# Design review: an antibody Fv against a Halothiobacillus diazotrophicus cupin

Target, a cupin type-2 domain-containing protein: MPDRQSYLNHRMEAETIDHGNGIIERCLMVPERHAITHCRLTELVIEPDRIANWPEGATDSERIWHVIDGAGLMTRDTDQFAIVPGDVIHIARGIAHQVHSRGQRPLQLLCVTCPTGDQPAAPSASSPN

Starting Fv: VH: EVKLLESGPGLVAPSESLSITCTISGFSVTGAIISWIRQPPGKGLEWLGVIIGEDQKFFNSLFKSRLSITRDNSKSQVFLEMDSLQTDDTAMYYCAKEDEETYALYWGQGTSVTVSS VL: EIVMTQSPKFMSTSIGDRVNITCKATQNVRNLLTWYQQKPGQSPQALIFLADKRDTGVPARFTGSGSGTDFTLTINNVKSEDLADYFCLQFSYVQQTFGSGTKLEIK

Modelled complex:
Amino acid sequence: MPDRQSYLNHRMEAETIDHGNGIIERCLMVPERHAITHCRLTELVIEPDRIANWPEGATDSERIWHVIDGAGLMTRDTDQFAIVPGDVIHIARGIAHQVHSRGQRPLQLLCVTCPTGDQPAAPSASSPN
Amino acid sequence: EVKLLESGPGLVAPSESLSITCTISGFSVTGAIISWIRQPPGKGLEWLGVIIGEDQKFFNSLFKSRLSITRDNSKSQVFLEMDSLQTDDTAMYYCAKEDEETYALYWGQGTSVTVSS
Amino acid sequence: EIVMTQSPKFMSTSIGDRVNITCKATQNVRNLLTWYQQKPGQSPQALIFLADKRDTGVPARFTGSGSGTDFTLTINNVKSEDLADYFCLQFSYVQQTFGSGTKLEIK
Repeated sequence: MPDRQSYLNHRMEAETIDHGNGIIERCLMVPERHAITHCRLTELVIEPDRIANWPEGATDSERIWHVIDGAGLMTRDTDQFAIVPGDVIHIARGIAHQVHSRGQRPLQLLCVTCPTGDQPAAPSASSPN
Repeated sequence: EVKLLESGPGLVAPSESLSITCTISGFSVTGAIISWIRQPPGKGLEWLGVIIGEDQKFFNSLFKSRLSITRDNSKSQVFLEMDSLQTDDTAMYYCAKEDEETYALYWGQGTSVTVSS
Repeated sequence: EIVMTQSPKFMSTSIGDRVNITCKATQNVRNLLTWYQQKPGQSPQALIFLADKRDTGVPARFTGSGSGTDFTLTINNVKSEDLADYFCLQFSYVQQTFGSGTKLEIK
């Protein structure tokens, strides 16, 4: 019987990586522990007034952030903008990015990290678009 | 209860500097987002800048070279400094706190600054 | 810089009327827009946050709508206490900008 924990997890039960400086990451669905094969799904939690910084970006991956709770001020390359719950941000590979958790609640991000090849993945054919 | 109270010099001579203090109560200044805004007489509002967290500050590009924003967490105070004042810098000056849920600004009462020789 | 253009600049209306005030942005600001009311001699006070949500204590006759670049504040059943200046603020970008303002007068 397949282990249910390979395809079902809960954020409060997820393996947690403490990056220091008030930044933690929960491994929601990751290839090392779950049935997912190409992408990583993590939750990034940044304590109030803390800054998470990727000055060189992700070398071989692209990211999507979905803001679940809290607020931030984001720098993506040279563009600076506010992020609030419901925002979705794409970060191409190698793009420097930074986020400042603003306010007095933690910034909670759902983070999808997918490897990139030499060419963009073709859109999946789905109905309806 | 959130309160912000601005205090400044009232009258400033041209070419001199302005210093305004925003005194805060009812919330922690640590981690708060505090903006400075001014309103020239009979005119609209001009956003001057913001202090976010410990070190991040952003300024209106038109005023950036003349502005400084600092804070003192132990005194619950935020400070606006502006250099090289001219008569068109005459305005009501406000500090404001951004709400965590609504992102709306809660404004102080303002302090009037007149630049005149 | 994002320019926020309000219309009308001035409006004279009667008690009981319906008033629309618009704010147009030069770039998409999502719904990150707040409407403020400034009564004579007072500091601004928030009316509508996130484009369409009333702040605590704001009467139901105030409503906000729009997203992206076009926003409207509607005042239904105008009352004498609505004599004020009204303006929007976008905070989608690090440099925030206020709208040009609308002065509402009551006949």

The site combined target strands carrying D49, L73, D79 to I83, D87 and H100 with loops carrying A71, V84, P85 and R102 to Q104. Binder residues are labelled heavy or light, and unlabelled residues are the target's. Numbering is sequential along each chain, without an antibody scheme. All structures and binding outcomes here were predicted computationally, not measured.

Each mutant was compared with its parent, the best design at that point.

## The light chain along target D79 to V84

Light L32I/V94N changed two residues that rested against V84 and Q80, respectively. Against the parent, the pair was predicted to make a much poorer binder. No reliable pose emerged, so neither substitution could be singled out.

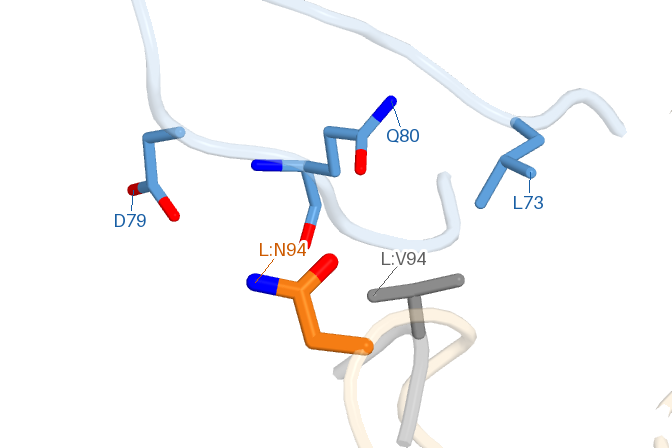
Light V94N, overlaid on the parent's pose near L73, D79 and Q80, with the old side chain gray, the new one orange and target residues blue. Only one of the repeated predictions is pictured each time, with dashes for its possible hydrogen bonds; the text counts only contacts that most of the models share.

Light S92P/Y93I replaced a serine whose backbone hydrogen-bonded to that of A82, and a tyrosine that grazed D79, Q80 and F81. It seemed to diminish predicted affinity sharply. The pose was uncertain, but proline lacks an amide hydrogen and may have disrupted the backbone pairing.

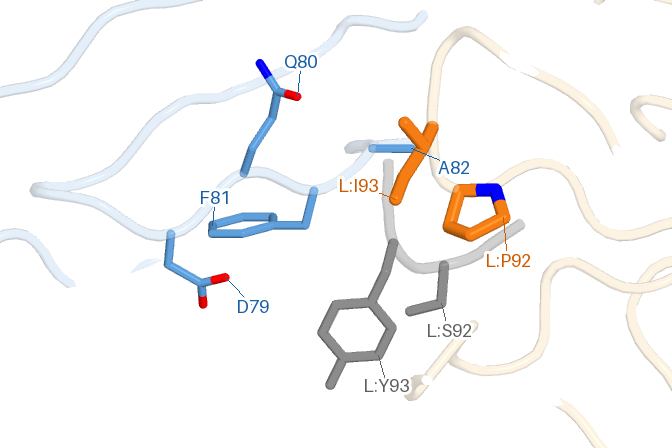
Light S92P/Y93I beside D79, Q80, F81 and A82.

Light Y93R changed that loosely engaged tyrosine alone. The modelled complex was likely tighter, and this mutant became the parent. The arginine formed a salt bridge with D79 and a hydrogen bond to the Q80 backbone, while the heavy T30 backbone gained a bond to Q104. These polar contacts may have helped, as may simply removing a poorly fitting ring.

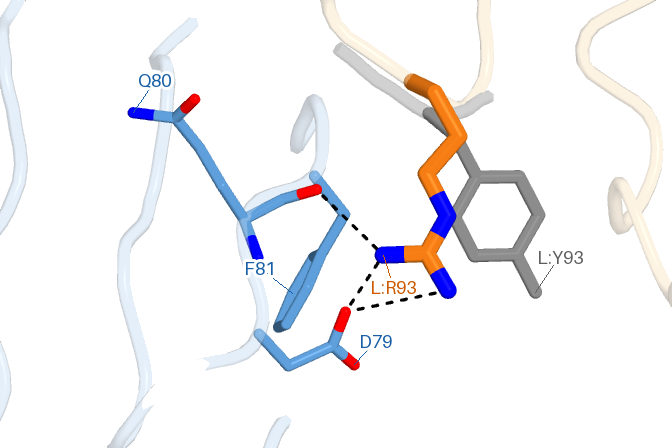
Light Y93R beside D79, Q80 and F81.

## Around target Q104, V84 and D49

Heavy G31N with light N31Y altered a glycine that skimmed G103 and Q104 and an asparagine with no stable contact. Predicted association improved, and both were carried forward. Heavy N31 remained peripheral, light Y31 settled against V84, and the heavy E100 backbone gained a bond to R105. Covering hydrophobic V84 was a plausible cause, though neither substitution was tested alone.

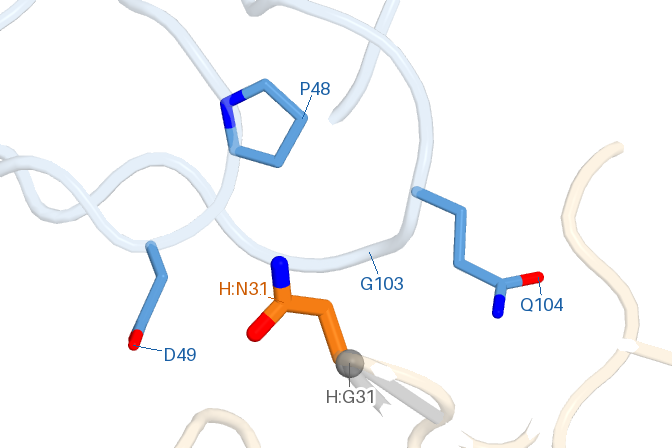
Heavy G31N near P48, D49, G103 and Q104.

In heavy A32T/F58S/E101K, the original residues had brushed Q104, leaned on L73 and brushed R105, respectively. This mutant was predicted to bind far less tightly than the parent. Heavy T32 hydrogen-bonded to Q104 and heavy K101 stayed marginal, but heavy S58 lost hold of L73. Uncovering that leucine or placing lysine near R105 may have outweighed the new bond.

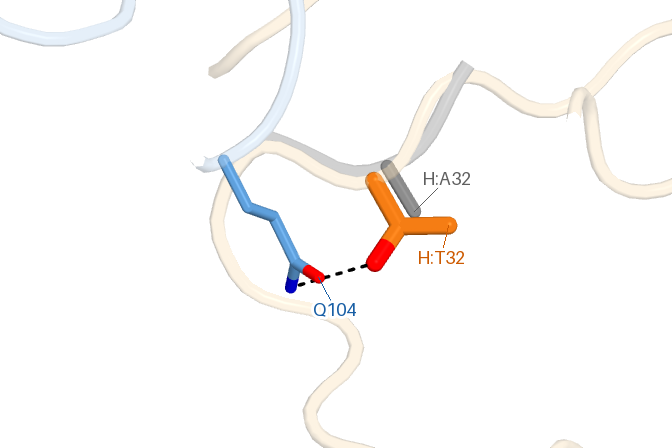
Heavy A32T beside Q104.

Heavy T30S with light L32I changed a threonine whose backbone bonded to Q104 and a leucine lightly touching A82 and V84. The result was predicted to be a much poorer binder. Light I32 packed against V84, but heavy S28 and S30 no longer bonded to Q104, and heavy I33 and I52 lost G103 and R102, respectively. A loosened grip on that target loop may explain the decline.

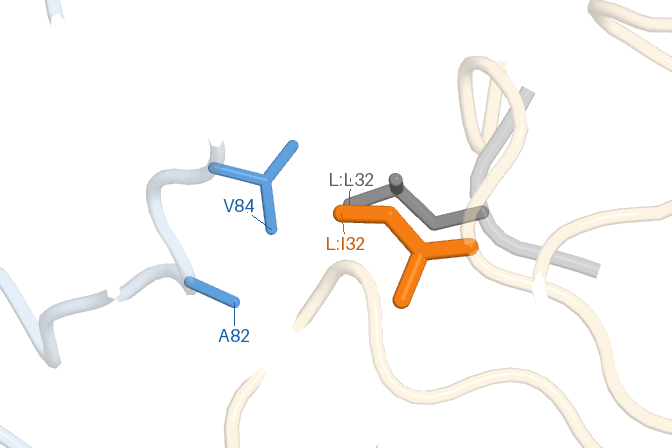
Light L32I beside A82 and V84.

Heavy G53R with light R93K replaced a glycine at the fringe of D49 and the arginine that engaged D79 and Q80. Together they greatly diminished computed affinity. Heavy R53 formed a salt bridge with D49 and light K93 kept the one with D79, but the side-chain bond to Q80 disappeared, as did the heavy S28 and T30 bonds to Q104. The added charge pair apparently could not offset the disturbance.

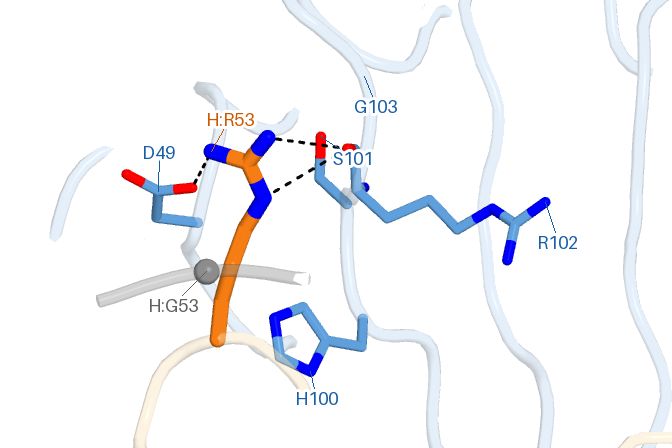
Heavy G53R near D49, H100, S101, R102 and G103.

## Heavy CDR3 and the target R102 loop

Heavy Y103F removed the hydroxyl from a ring lying against V84. The modelled complex was likely looser than the parent's. Phenylalanine contacted A71, V84 and P85, and heavy E101 gained a salt bridge with R105, so the contacts did not explain the loss.

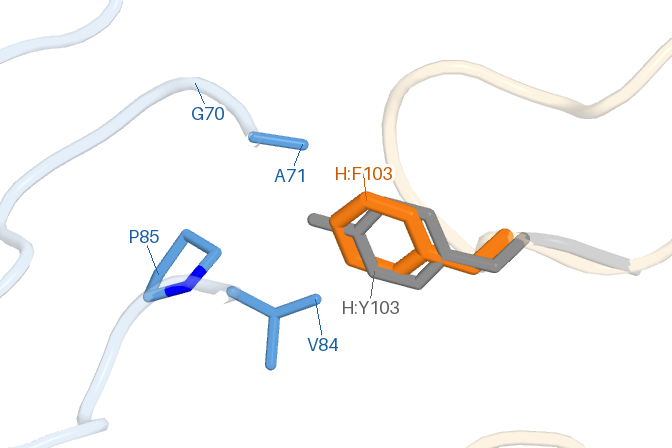
Heavy Y103F near G70, A71, V84 and P85.

Heavy E98Q with light L32F changed the salt-bridge partner of R102 and the leucine bordering A82 and V84. Predicted association deteriorated severely, leaving no dependable pose. Lost charge pairing, crowding by phenylalanine, or both could have been responsible.

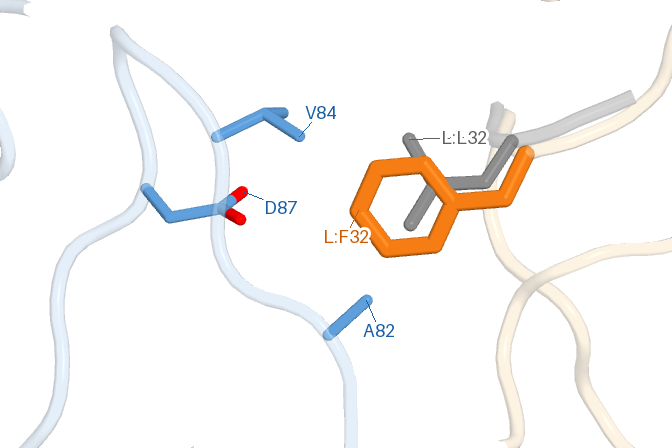
Light L32F, overlaid on the parent's pose near A82, V84 and D87.

Heavy E100K reversed the charge of a residue that lay against G103 and Q104 and hydrogen-bonded with Q104 and R105. The mutant was predicted to bind about as tightly as the parent, which was retained. In a shifted pose, lysine reached D49 for a salt bridge and paired backbones with Q104. Heavy S28 and T30 lost their Q104 bonds and heavy I33 lost R102, suggesting an even trade.

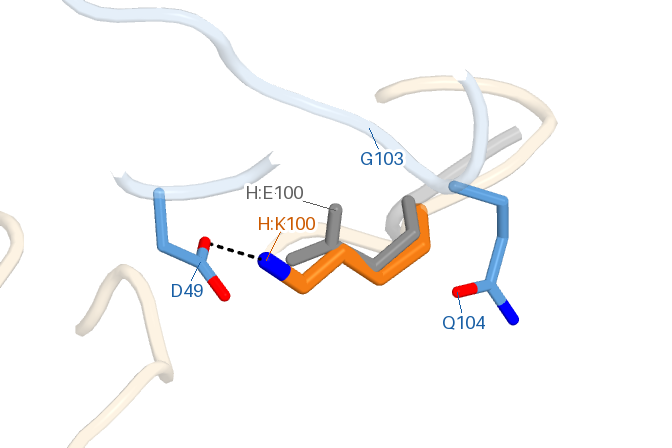
Heavy E100K near D49, G103 and Q104, with the parent overlaid on the mutant's pose.

Heavy I33E/I52H/Y103V replaced three packing residues: the first met R102 and G103, the second H100 and R102, and the third V84. It was predicted to leave a far poorer binder, and no trustworthy pose was found. Giving up so much nonpolar surface at once was a possible cause.

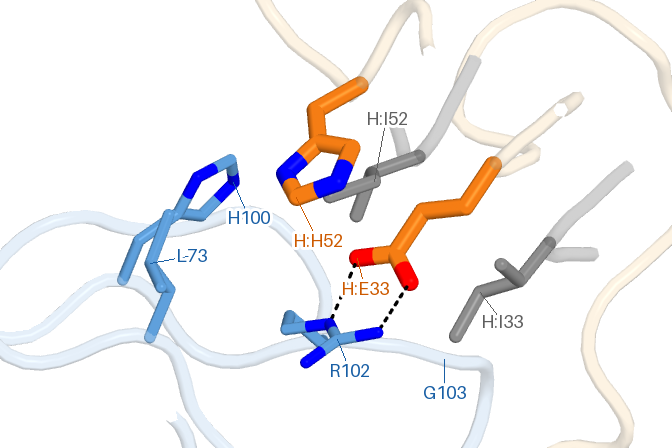
Heavy I33E/I52H near L73, H100, R102 and G103.

Heavy I33W/G53S/E100K changed the isoleucine on R102 and G103, the glycine near D49 and the glutamate on G103 and Q104. It seemed to enhance predicted affinity, and all three substitutions entered the parent. Heavy W33 spanned L73, H100 and R102, heavy S53 made no lasting contact, and heavy K100 again engaged D49 and Q104. Since the lysine alone had been neutral, the broad tryptophan ring was a plausible contributor, though the three may have acted together.

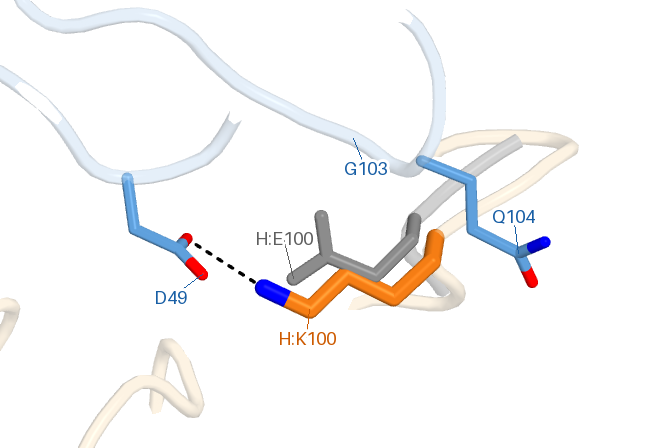
Heavy E100K within the triple mutant, near D49, G103 and Q104, with the preceding parent overlaid on the new pose.

## The light chain along target D79 to D87

Light R30E/V94T altered an arginine that bonded to D87 and the A82 backbone, and a valine that touched L73 and paired backbones with Q80. The complex was predicted to be far looser, and its pose could not be placed reliably. Glutamate would probably repel D87, although threonine's added polarity may also have mattered.

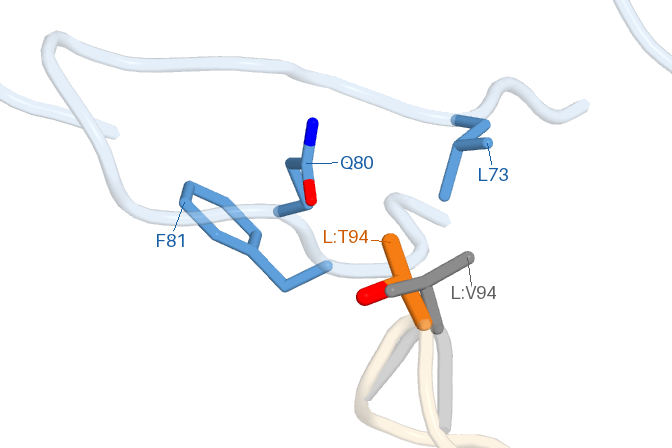
Light V94T, overlaid on the parent's pose near L73, Q80 and F81.

Light S92L enlarged the serine paired with the A82 backbone. Modelled association deteriorated greatly. That bond survived, but light V94 lost both its backbone bond and its packing with Q80. The bulkier side chain probably pushed the neighbouring stretch of light CDR3 off the strand.

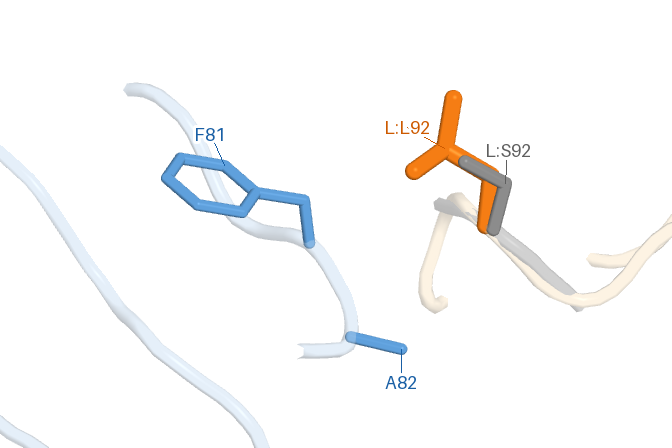
Light S92L beside F81 and A82.

Light R93L removed the salt-bridge partner of D79. This mutant was expected to bind about as tightly as the parent, and arginine was kept. Leucine only grazed Q80 and F81, so the bridge appeared dispensable in this background. The earlier gain at this position may have owed something to losing tyrosine.

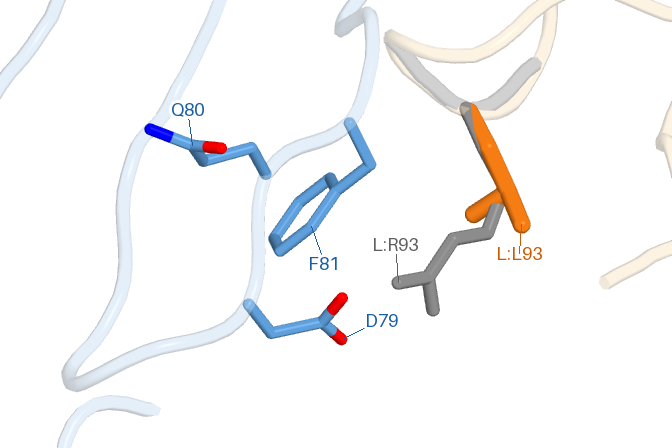
Light R93L beside D79, Q80 and F81.

## The heavy chain at target D49, Q104 and L73

Heavy K100L replaced the lysine linking D49 with G103 and Q104. It was predicted to make a much poorer binder. Leucine kept the packing but lost the salt bridge and the Q104 backbone bond, and heavy I52 parted from H100. Because glutamate had earlier served as well as lysine, polar anchoring probably mattered more than the sign of the charge.

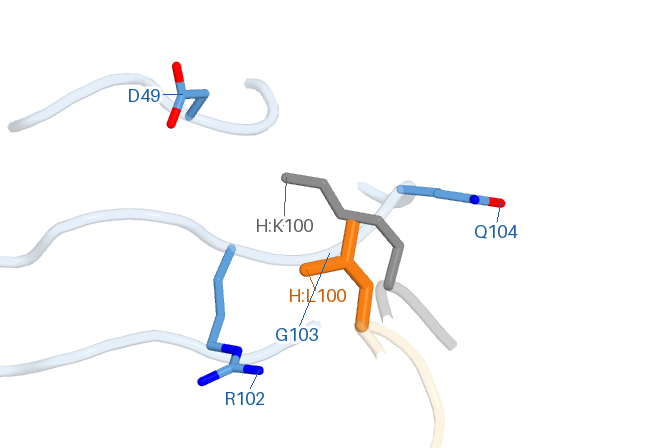
Heavy K100L near D49, R102, G103 and Q104.

Heavy W33N shrank the residue covering L73, H100 and R102. It diminished computed affinity. Asparagine found no steady partner, and heavy F58 and light V94 both lost L73, although heavy S53 gained a bond to H100. The tryptophan likely held together a nonpolar cluster around L73.

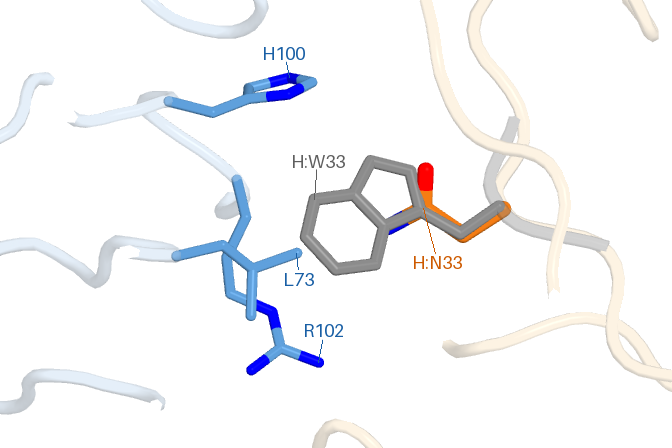
Heavy W33N near L73, H100 and R102.

## The whole interface

The best design carried heavy G31N/I33W/G53S/E100K and light N31Y/Y93R. It was predicted to bind far better than the starting Fv, with a confidently modelled interface.

Final Fv: VH: EVKLLESGPGLVAPSESLSITCTISGFSVTNAWISWIRQPPGKGLEWLGVIISEDQKFFNSLFKSRLSITRDNSKSQVFLEMDSLQTDDTAMYYCAKEDKETYALYWGQGTSVTVSS VL: EIVMTQSPKFMSTSIGDRVNITCKATQNVRYLLTWYQQKPGQSPQALIFLADKRDTGVPARFTGSGSGTDFTLTINNVKSEDLADYFCLQFSRVQQTFGSGTKLEIK

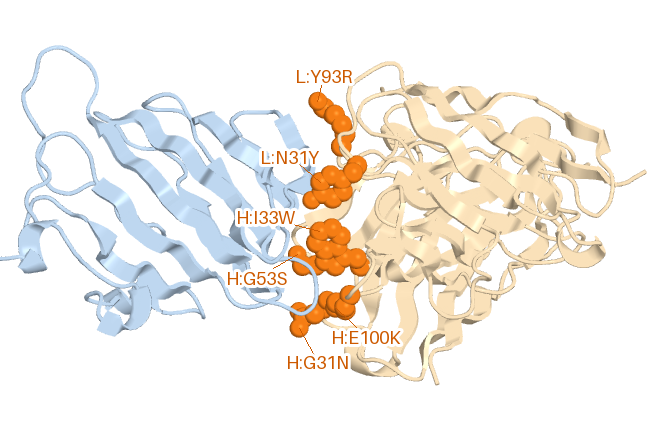
The final complex, with the target pale blue, the binder pale orange and side chains that differ from the start as orange spheres.

On the heavy chain, the predictions favored a large aromatic at position 33 across L73, H100 and R102, flanked by nonpolar heavy I52 and F58. They preferred tyrosine to phenylalanine at heavy 103, and a long charged residue bonded to Q104 over leucine at heavy 100.

On the light chain, they favored a small residue at 92, preserving the backbone pairing of light S92 with A82 and light V94 with Q80. Light 93 accepted arginine or leucine. Light Y31 and L32 over V84, and the salt bridges from heavy E98 to R102 and light R30 to D87, also looked worth keeping, though these positions were changed only in combination.

The predictions argued against bulk or proline at light 92, small polar replacements around L73, and an acid facing D87. Extra contacts alone did not ensure tighter predicted binding, since several came with losses elsewhere in the interface.